# Tuning a nanobody against EMBRYO DEFECTIVE 1674-like

The target is protein EMBRYO DEFECTIVE 1674-like from Solanoideae, or possibly one domain of it.

Target sequence: MAEANSFTLSSSFLKQVYLYDWWLIKADIGDGSKRLGVGGFTAKERPDGRVFHSTTIAKRRDTTTLVTVDGITILLSGFINRCRTLQNGFSSEVLKLF

Starting nanobody, numbered sequentially along the chain: QVQLVESGGGSVQAGGSLRLSCAASGYTPTIYALGWFRQAPGKEREGVAALDLLDRKTYYADSVKGRFTVSLDNAKNTVYLQMNSLKPEDTALYYCAADTRGRGPGLSPSDYNYWGQGTQVTVSA

A model of the two together, with the target as the first chain:
């Protein structure tokens, strides 16, 4: 149907976030269920960039593109940060998916 | 290029309320924060309220906490400043600002790289 375009144009604010040196996070705190999220830096140069932590990933559009449950498109740059991902409690088996 | 247009300013008696609107047009790939600033004659521009879109938190100057509320309408590409319990010292030209560089949340004018032209708010005793 033709309504997908109005959804895409409904916001000129935060629609996309580029993440550098990115890693996996568990996006849920305290309720027992685990939701997959992603973290990373918003810029290549650290003084200008911030750490961003996503909400739950709703779908993966391709190898470098994720969409969160709140509608943010995440554009991943470079390879996953294996060390930080493992420190967050993910197994090496999960790393094979990325 | 982001263009910001403020509206909703006017004159009101002390204790009254106003709601400012800031409509954003044009396109950038990302806006990281939206803020409200004000400048009274002879004073420096000061931060009033901000919405950090990365962490979804709001920030307020101490002088307006509890009286002003910033909110966002994504469908209308508009940010609002609801101003309640207005005081004569709130009299100023109010500006909307956007940060497209990811400088971080703050009420410092230097963190924002796009600005509107301002809307006047005058609060009489």
């Amino acid at each position: 149907m033709a309504e997908a375009n109005s959804f895409t144009l409904s916001s000129s604010f935060l629609k996309q976030v580029y993440l550098y040196d990115w890693w996996l996070i568990k996006a849920d705190i305290g309720d027992g269920s685990k939701r997959l999220g992603v973290g990373g830096f918003t810029a290549k140069e650290r003084p200008d960039g911030r750490v961003f932590h996503s909400t739950t990933i709703a779908k993966r559009r391709d190898t470098t593109t994720l969409v969160t449950v709140d509608g943010i498109t995440i554009l991943l740059s470079g390879f996953i940060n294996r060390c930080r991902t493992l420190q967050n409690g993910f197994s090496s088996e999960v790393l094979k998916l990325f | 290029q982001v263009q910001l247009v403020e509206s909703g300013g006017g004159s009101v008696q002390a204790g009254g309320s106003l709601r400012l609107s800031c409509a954003a047009s044009g396109y950038t790939p990302t806006i990281y924060a939206l803020g409200w600033f004000r400048q009274a004659p002879g004073k420096e521009r000061e931060g009033v309220a901000a919405l950090d879109l990365l962490d979804r938190k709001t920030y307020y100057a101490d002088s307006v906490k509890g009286r002003f509320t910033v909110s966002l309408d994504n469908a209308k590409n508009t940010v609002y400043l609801q101003m309640n319990s207005l005081k004569p010292e709130d009299t100023a030209l109010y500006y909307c600002a956007a940060d497209t560089r990811g400088r971080g949340p703050g009420l410092s004018p230097s963190d924002y790289n796009y600005w509107g032209q301002g809307t006047q708010v005058t609060v009489s005793a």

Every structure and binding outcome here is computed rather than measured.

## Step 1: Y32W+R103E

Does Y32W+R103E raise, lower or preserve binding?

Prediction: It lowers it sharply.

The binder's Tyr32, in CDR1, rests against target Thr42, while its Arg103, in CDR3, only grazes target Asp48 and Arg50. The variant has no reliable binding pose. A bulkier ring may not fit, or the new negative charge may repel Asp48. The starting design remains the parent sequence.

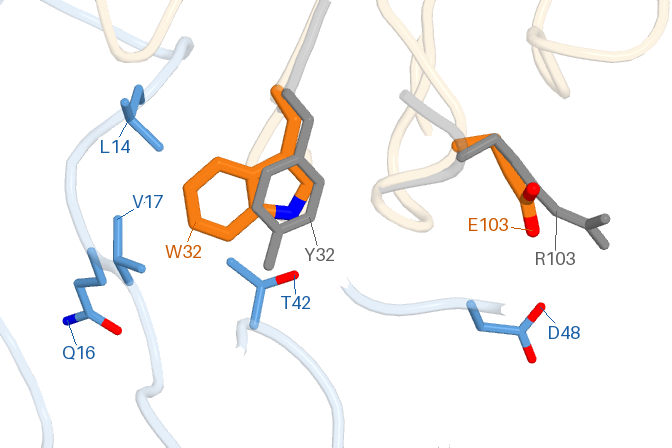
Y32W+R103E laid onto the parent's pose near target Leu14, Thr42 and Asp48, with old side chains gray, new ones orange and target residues blue. Dashes in these pictures mark polar contacts in a single prediction; only those that persist from model to model count as bonds in the text.

## Step 2: G102S

How would you characterise the binding outcome of G102S?

Prediction: Improved binding.

Gly102 in the binder's CDR3 hardly reaches target Asp48 and Arg50. Serine hydrogen-bonds to target Thr42 and settles against target Gly49, forming a backbone hydrogen bond there. Its small hydroxyl group seems well suited to this polar loop. Elsewhere, binder Asn74 gains a backbone hydrogen bond to target Ser12. G102S joins the parent sequence.

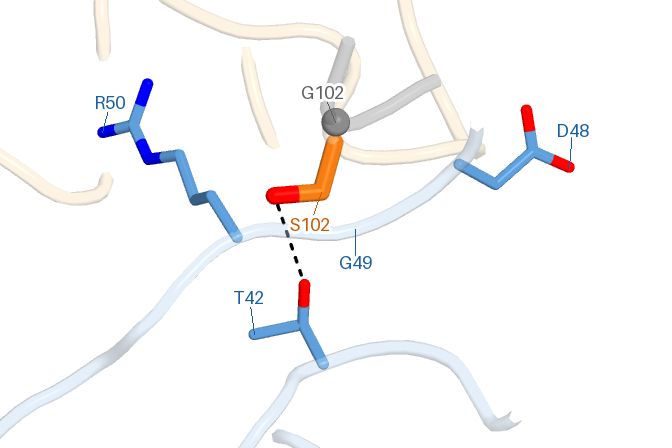
G102S beside target Thr42, Asp48, Gly49 and Arg50.

## Step 3: Y32L+L51V+Y59F

Which label fits Y32L+L51V+Y59F: beneficial, detrimental or neutral?

Prediction: Strongly detrimental.

In the parent sequence, binder Tyr32 lies against target Leu14 and Thr42, while CDR2 residues Leu51 and Tyr59 meet target Phe7 and Ala2, respectively. Each mutation trims a contacting side chain, which may explain why the variant cannot be placed with confidence. None is kept.

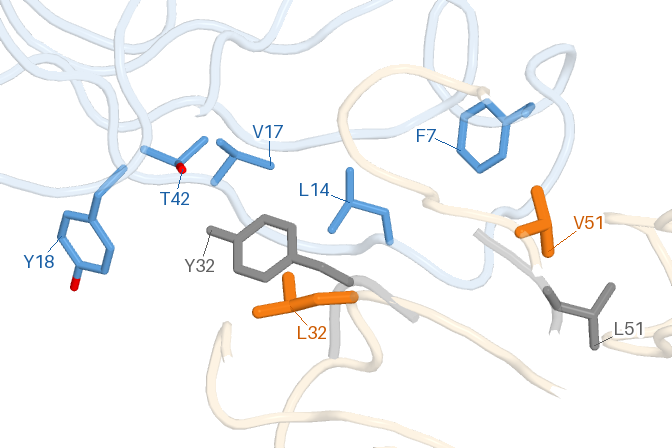
Y32L and L51V near target Phe7, Leu14, Tyr18 and Thr42.

## Step 4: L53I+R101Q

A colleague thinks L53I+R101Q binds more poorly than the parent sequence. Is that true?

Prediction: Yes, it binds more poorly.

Binder Leu53 nestles among target Phe7, Leu9, Phe13 and Leu14. Isoleucine, which branches closer to the backbone, keeps only Phe13 and Leu14. Binder Arg101 contacts target Asp48 and bonds to the Gly49 backbone, whereas glutamine just brushes target Ala43. The pose shifts, and although binder Asp55 gains a salt bridge to target Arg50, CDR3 loses further contacts. Both mutations are dropped.

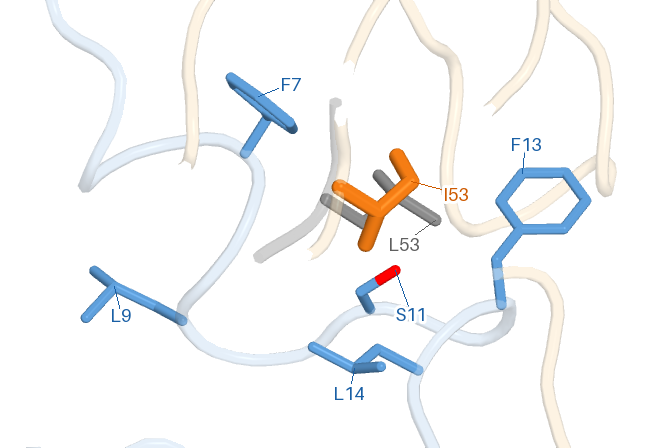
L53I among target Phe7, Leu9, Phe13 and Leu14.

## Step 5: P29N+T30N+D55Y

Consider P29N+T30N+D55Y. Does it raise, lower or preserve binding?

Prediction: It raises it.

Binder Pro29 has no lasting contact, but Asn29 forms backbone-to-backbone hydrogen bonds with target Lys15 and Gln16, where a loop becomes a strand. Proline lacks a backbone NH, so replacing it plausibly permits this pairing. Binder position 30 trades contacts with target Leu14 and Gln16 for a backbone bond to Phe13.

In CDR2, Asp55 only skims target Arg50, while Tyr55 lies against it and hydrogen-bonds to the backbone of target Val51. Binder Tyr27 gains a bond to target Gln16, though CDR3 loses its backbone bonds to target Gly49. All three mutations carry forward.

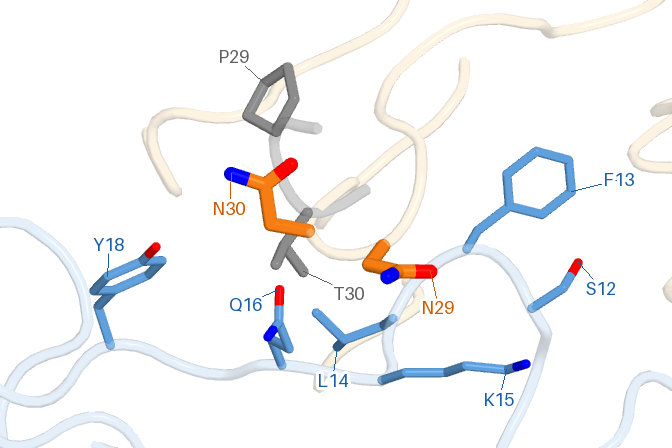
P29N and T30N alongside target Phe13, Leu14, Lys15 and Gln16.

## Step 6: Y32R+L34D

What is the binding outcome of Y32R+L34D?

Prediction: Severely impaired binding.

Binder Tyr32 touches target Leu14 and Thr42 and bonds to the Tyr18 backbone, while binder Leu34 leans on target Phe13. No dependable pose emerges for the variant, probably because burying charges against these largely nonpolar partners is costly. The parent sequence stands.

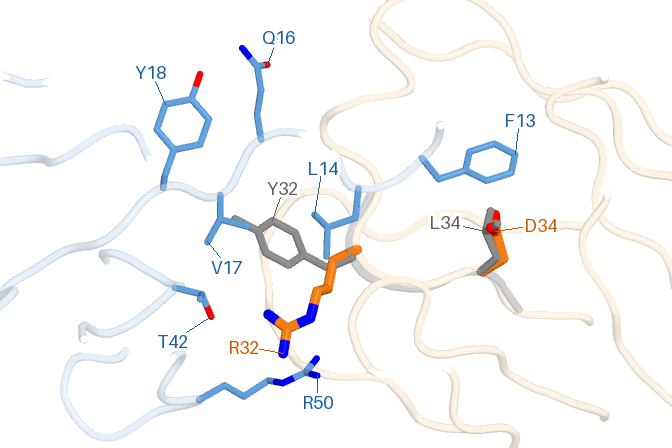
Y32R+L34D laid onto the parent's pose near target Phe13, Leu14, Tyr18 and Thr42.

## Step 7: S102W

Is S102W beneficial, detrimental or neutral?

Prediction: Highly detrimental.

Binder Ser102 sits against target Thr42 and hydrogen-bonds to it. Tryptophan replaces the hydroxyl with a large double ring, and this alone leaves the nanobody without a convincing pose. The site appears to need something small and polar, so serine stays.

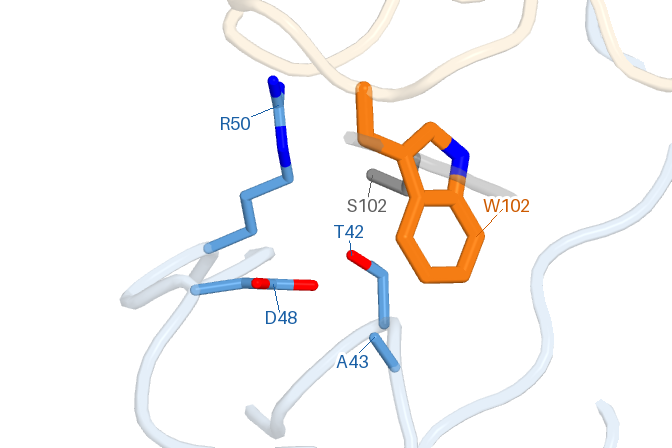
S102W near target Thr42, Ala43, Asp48 and Arg50.

## Step 8: K57R

Does K57R weaken binding, as a colleague suspects?

Prediction: No, binding is comparable.

Lys57 in the binder's CDR2 makes only glancing contact with target Asn5 and Phe7, and arginine likewise just brushes Phe7. Exchanging long, positive side chains at the rim seems to matter little. The parent sequence keeps lysine.

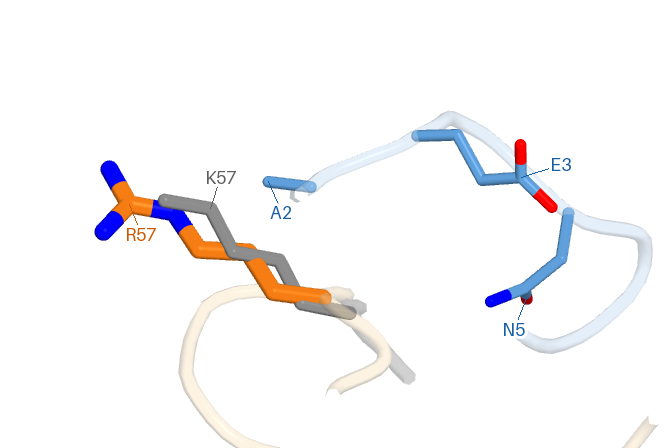
K57R near target Ala2, Glu3 and Asn5.

## Step 9: S102V+G104I

Will S102V+G104I raise, lower or preserve binding?

Prediction: It lowers it greatly.

Valine lacks the hydroxyl that binder Ser102 offers target Thr42. Isoleucine adds bulk and stiffness at binder Gly104, which lies at the fringe of target Arg50. Either could disturb CDR3, and the variant has no trustworthy pose to show which does. Neither is kept.

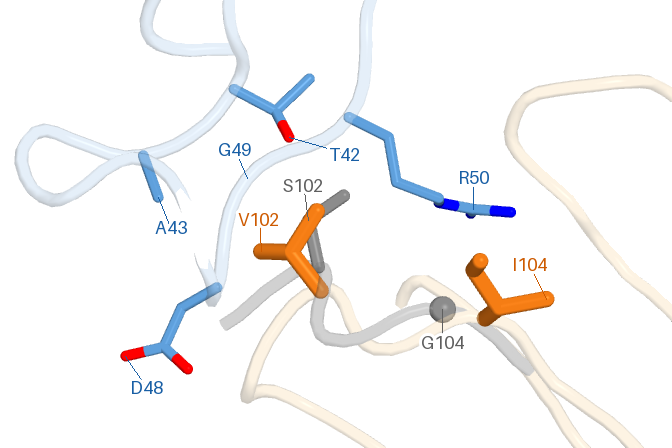
S102V+G104I near target Thr42, Asp48, Gly49 and Arg50.

## Step 10: L54R+G104K

How would you describe binding after L54R+G104K?

Prediction: Heavily impaired.

Binder Leu54 fits among target Leu14, Thr42, Arg50 and Phe52, and binder Gly104 is also near Arg50. The mutations bring positive charges toward that arginine, one into a partly hydrophobic site. Repulsion and crowding could explain why no clear pose emerges. The parent sequence is unchanged.

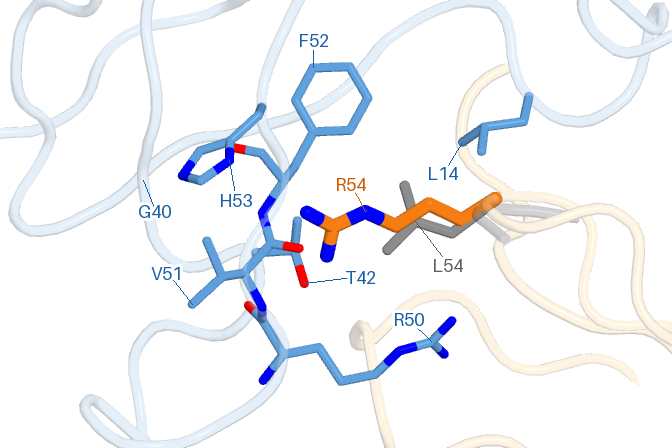
L54R laid onto the parent's pose among target Leu14, Thr42, Arg50 and Phe52.

## Step 11: T28I+R56S

Would you label T28I+R56S beneficial, detrimental or neutral?

Prediction: Beneficial.

Binder Thr28 scarcely meets target Ser12 and Phe13, whereas isoleucine presses against Phe13, a natural hydrophobic partner. Binder Arg56 contacts target Leu9, but serine finds no regular partner. Elsewhere, binder Asn29 and Ser102 gain hydrogen bonds to target Gln16 and Arg50, respectively, while binder Leu53 loses target Leu14. The two mutations' contributions cannot be separated, and both enter the parent sequence.

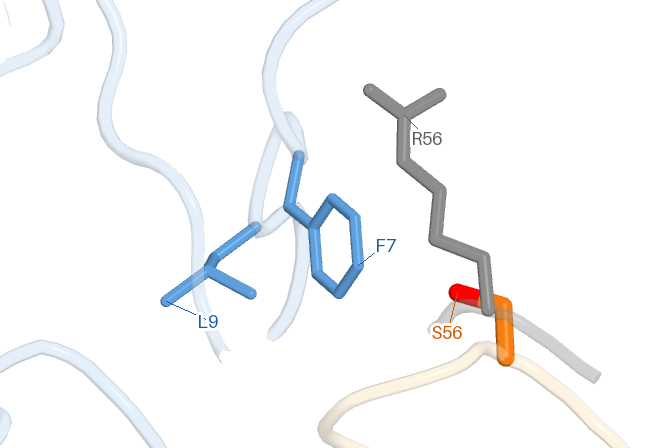
R56S near target Phe7 and Leu9.

## Step 12: Y55W

A colleague expects Y55W to bind more poorly than the parent sequence. Do you agree?

Prediction: Yes, binding weakens.

Binder Tyr55 contacts target Phe7 and Arg50 and bonds to the backbone of target Val51. Tryptophan keeps Arg50 and the hydrogen bond, but rests against Val51 instead of Phe7. That exchange suggests tyrosine's shape spans this site better, and tyrosine is retained.

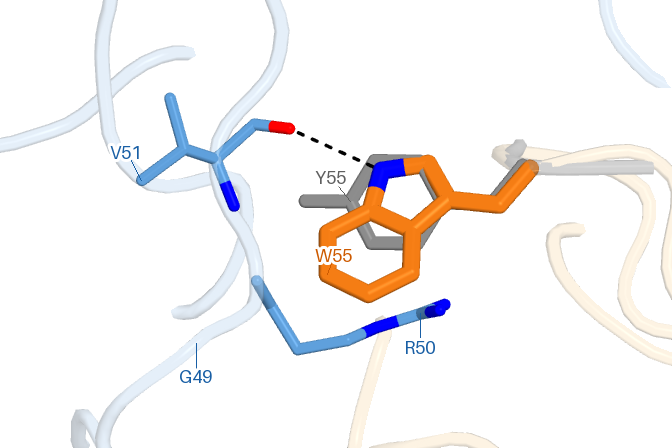
Y55W near target Gly49, Arg50 and Val51, with the old binder laid onto the new pose.

## Step 13: N29S+Y55S

Consider N29S+Y55S. Does binding rise, fall or hold?

Prediction: It falls steeply.

Binder Asn29 pairs with target Lys15 and Gln16, and binder Tyr55 engages target Phe7, Arg50 and Val51. Neither serine holds a stable contact. The pose moves: binder Asn30 switches from target Phe13 to Leu14, Lys15 and Gln16, and binder Ile28 loses Phe13. Weakening anchors in two loops at once is a likely cause. Both mutations are discarded.

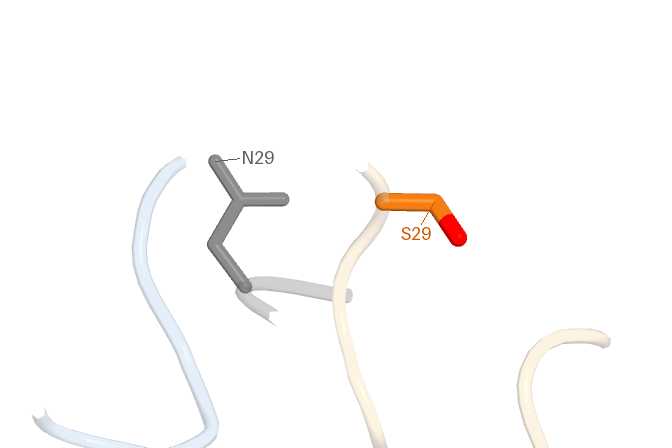
N29S with the old binder laid onto the new pose and no target residue close enough to draw.

## Step 14: N29S+Y55G+S56G

How does binding fare with N29S+Y55G+S56G?

Prediction: It is greatly impaired.

Here binder Ser29 preserves asparagine's hydrogen bonds to target Lys15 and Gln16, and binder position 56 remains unengaged. Gly55, however, gives up tyrosine's packing and hydrogen bond, merely grazing target Asn5 and Arg50. The missing ring is a plausible cause, perhaps compounded by adjacent glycines loosening CDR2. The parent sequence stands.

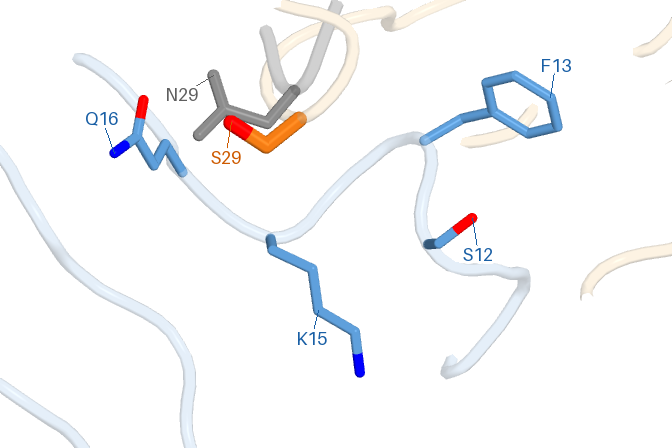
N29S beside target Ser12, Phe13, Lys15 and Gln16.

## Step 15: N29P

Which describes N29P: beneficial, detrimental or neutral?

Prediction: Detrimental.

Restoring the binder's original proline isolates one part of step 5. Position 29 loses its hydrogen bonds to target Lys15 and Gln16 and only skims Phe13. The pose shifts, with binder Asn30 bonding to those two backbones instead, while binder Ile28 loses target Phe13 and binder Tyr32 loses target Tyr18. This suggests that pairing at position 29 keeps CDR1 aligned. Asparagine stays.

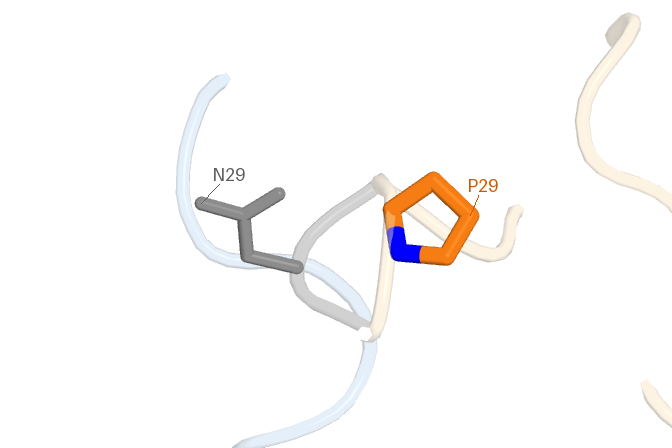
N29P with the old binder laid onto the new pose and no target residue within drawing range.

## Step 16: N29G+L34W+R103Y

Is N29G+L34W+R103Y a poorer binder than the parent sequence, as a colleague believes?

Prediction: Yes, far poorer.

Of binder Asn29's bonds, glycine retains only the backbone link to target Gln16. Binder Leu34 contacts target Phe13, but tryptophan has no consistent partner. Binder position 103 moves from the edge of target Asp48 and Arg50 onto Arg46. The altered pose gains contacts with target Phe7, yet binder Ala24, Ile28 and Asn30 all lose their hold on Phe13, which may outweigh the gains. Nothing carries forward.

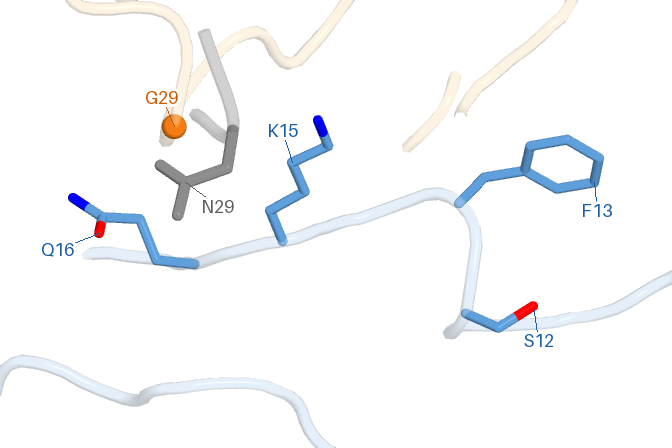
N29G beside target Ser12, Phe13, Lys15 and Gln16.

## Step 17: L53T

Does L53T raise, lower or preserve binding?

Prediction: It lowers it.

Binder Leu53 sits against target Phe13. The shorter, more polar threonine makes only faint contact with target Ser11, Phe13 and Leu14, and binder Ser102 loses its bond to target Arg50. Together with step 4, this hints that leucine's shape matters alongside its hydrophobicity. Leucine is retained.

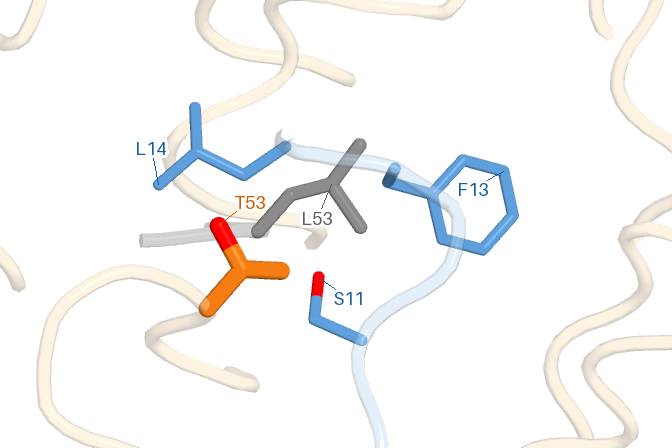
L53T near target Ser11, Phe13 and Leu14.

## Step 18: L53Y+L54N+Y55W

How would you characterise binding with L53Y+L54N+Y55W?

Prediction: Severely impaired.

This stretch of the binder's CDR2 covers target Phe13 with Leu53, Leu14 and Phe52 with Leu54, and Phe7 and Arg50 with Tyr55. The variant finds no credible pose. Y55W is already unfavorable alone, and extra bulk at 53 and polarity at 54 probably add to the damage. The parent sequence is kept.

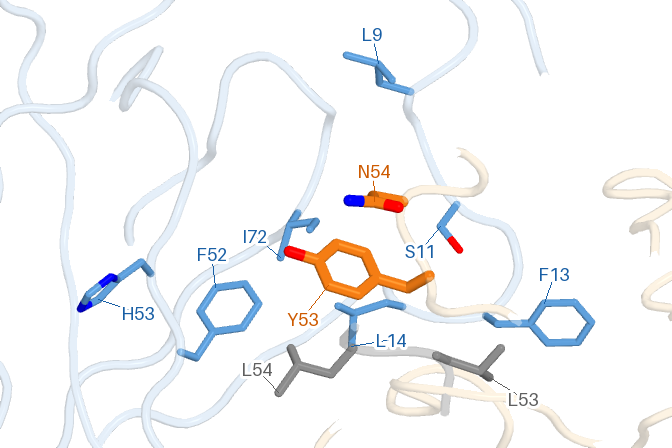
L53Y and L54N near target Leu9, Phe13, Leu14 and Phe52.

## The resulting design

The best design carries T28I+P29N+T30N+D55Y+R56S+G102S. It is predicted to bind far better than the starting nanobody, although confidence in its modelled interface is moderate.

Final sequence: QVQLVESGGGSVQAGGSLRLSCAASGYINNIYALGWFRQAPGKEREGVAALDLLYSKTYYADSVKGRFTVSLDNAKNTVYLQMNSLKPEDTALYYCAADTRSRGPGLSPSDYNYWGQGTQVTVSA

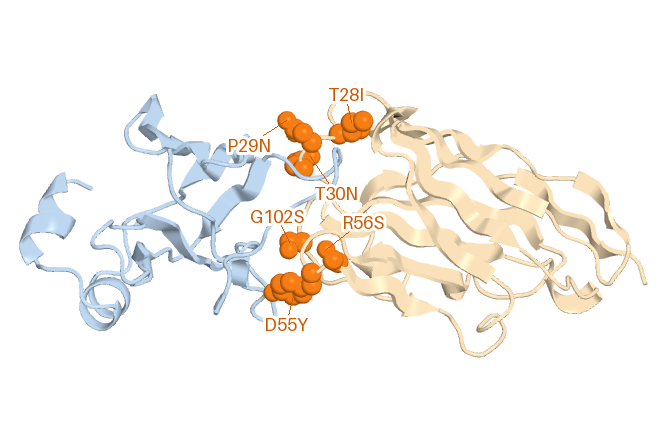
The final complex, with the target pale blue, the binder pale orange and side chains that differ from the start as orange spheres.

## What this target wants from a binder

The predictions favor a hydrophobic cradle around target Phe13, built from binder Ala24, Ile28, Ile31, Leu34, Leu53 and Leu72. Beside it, the binder's framework residues Asn74 and Asn77 hydrogen-bond to target Ser12.

They also favor a CDR1 backbone that pairs with target Phe13, Lys15 and Gln16. Asparagine at binder position 29 supports this better than proline. Tyr32 links the binder to target Leu14, Tyr18 and Thr42, and every variant replacing it fares much worse, though always with other mutations present.

Around target Arg50, the favored binder supplies a salt bridge from Asp52, nonpolar contact from Leu54 and Pro105, a tyrosine ring at 55, and a small hydroxyl at 102 that also reaches target Thr42.

The predictions argue against tryptophan at binder positions 55 and 102 and threonine at 53. With less certainty, since the mutations come in combination, they also disfavor shrinking Tyr55, enlarging Gly104 and placing charges at 32, 34 or 54.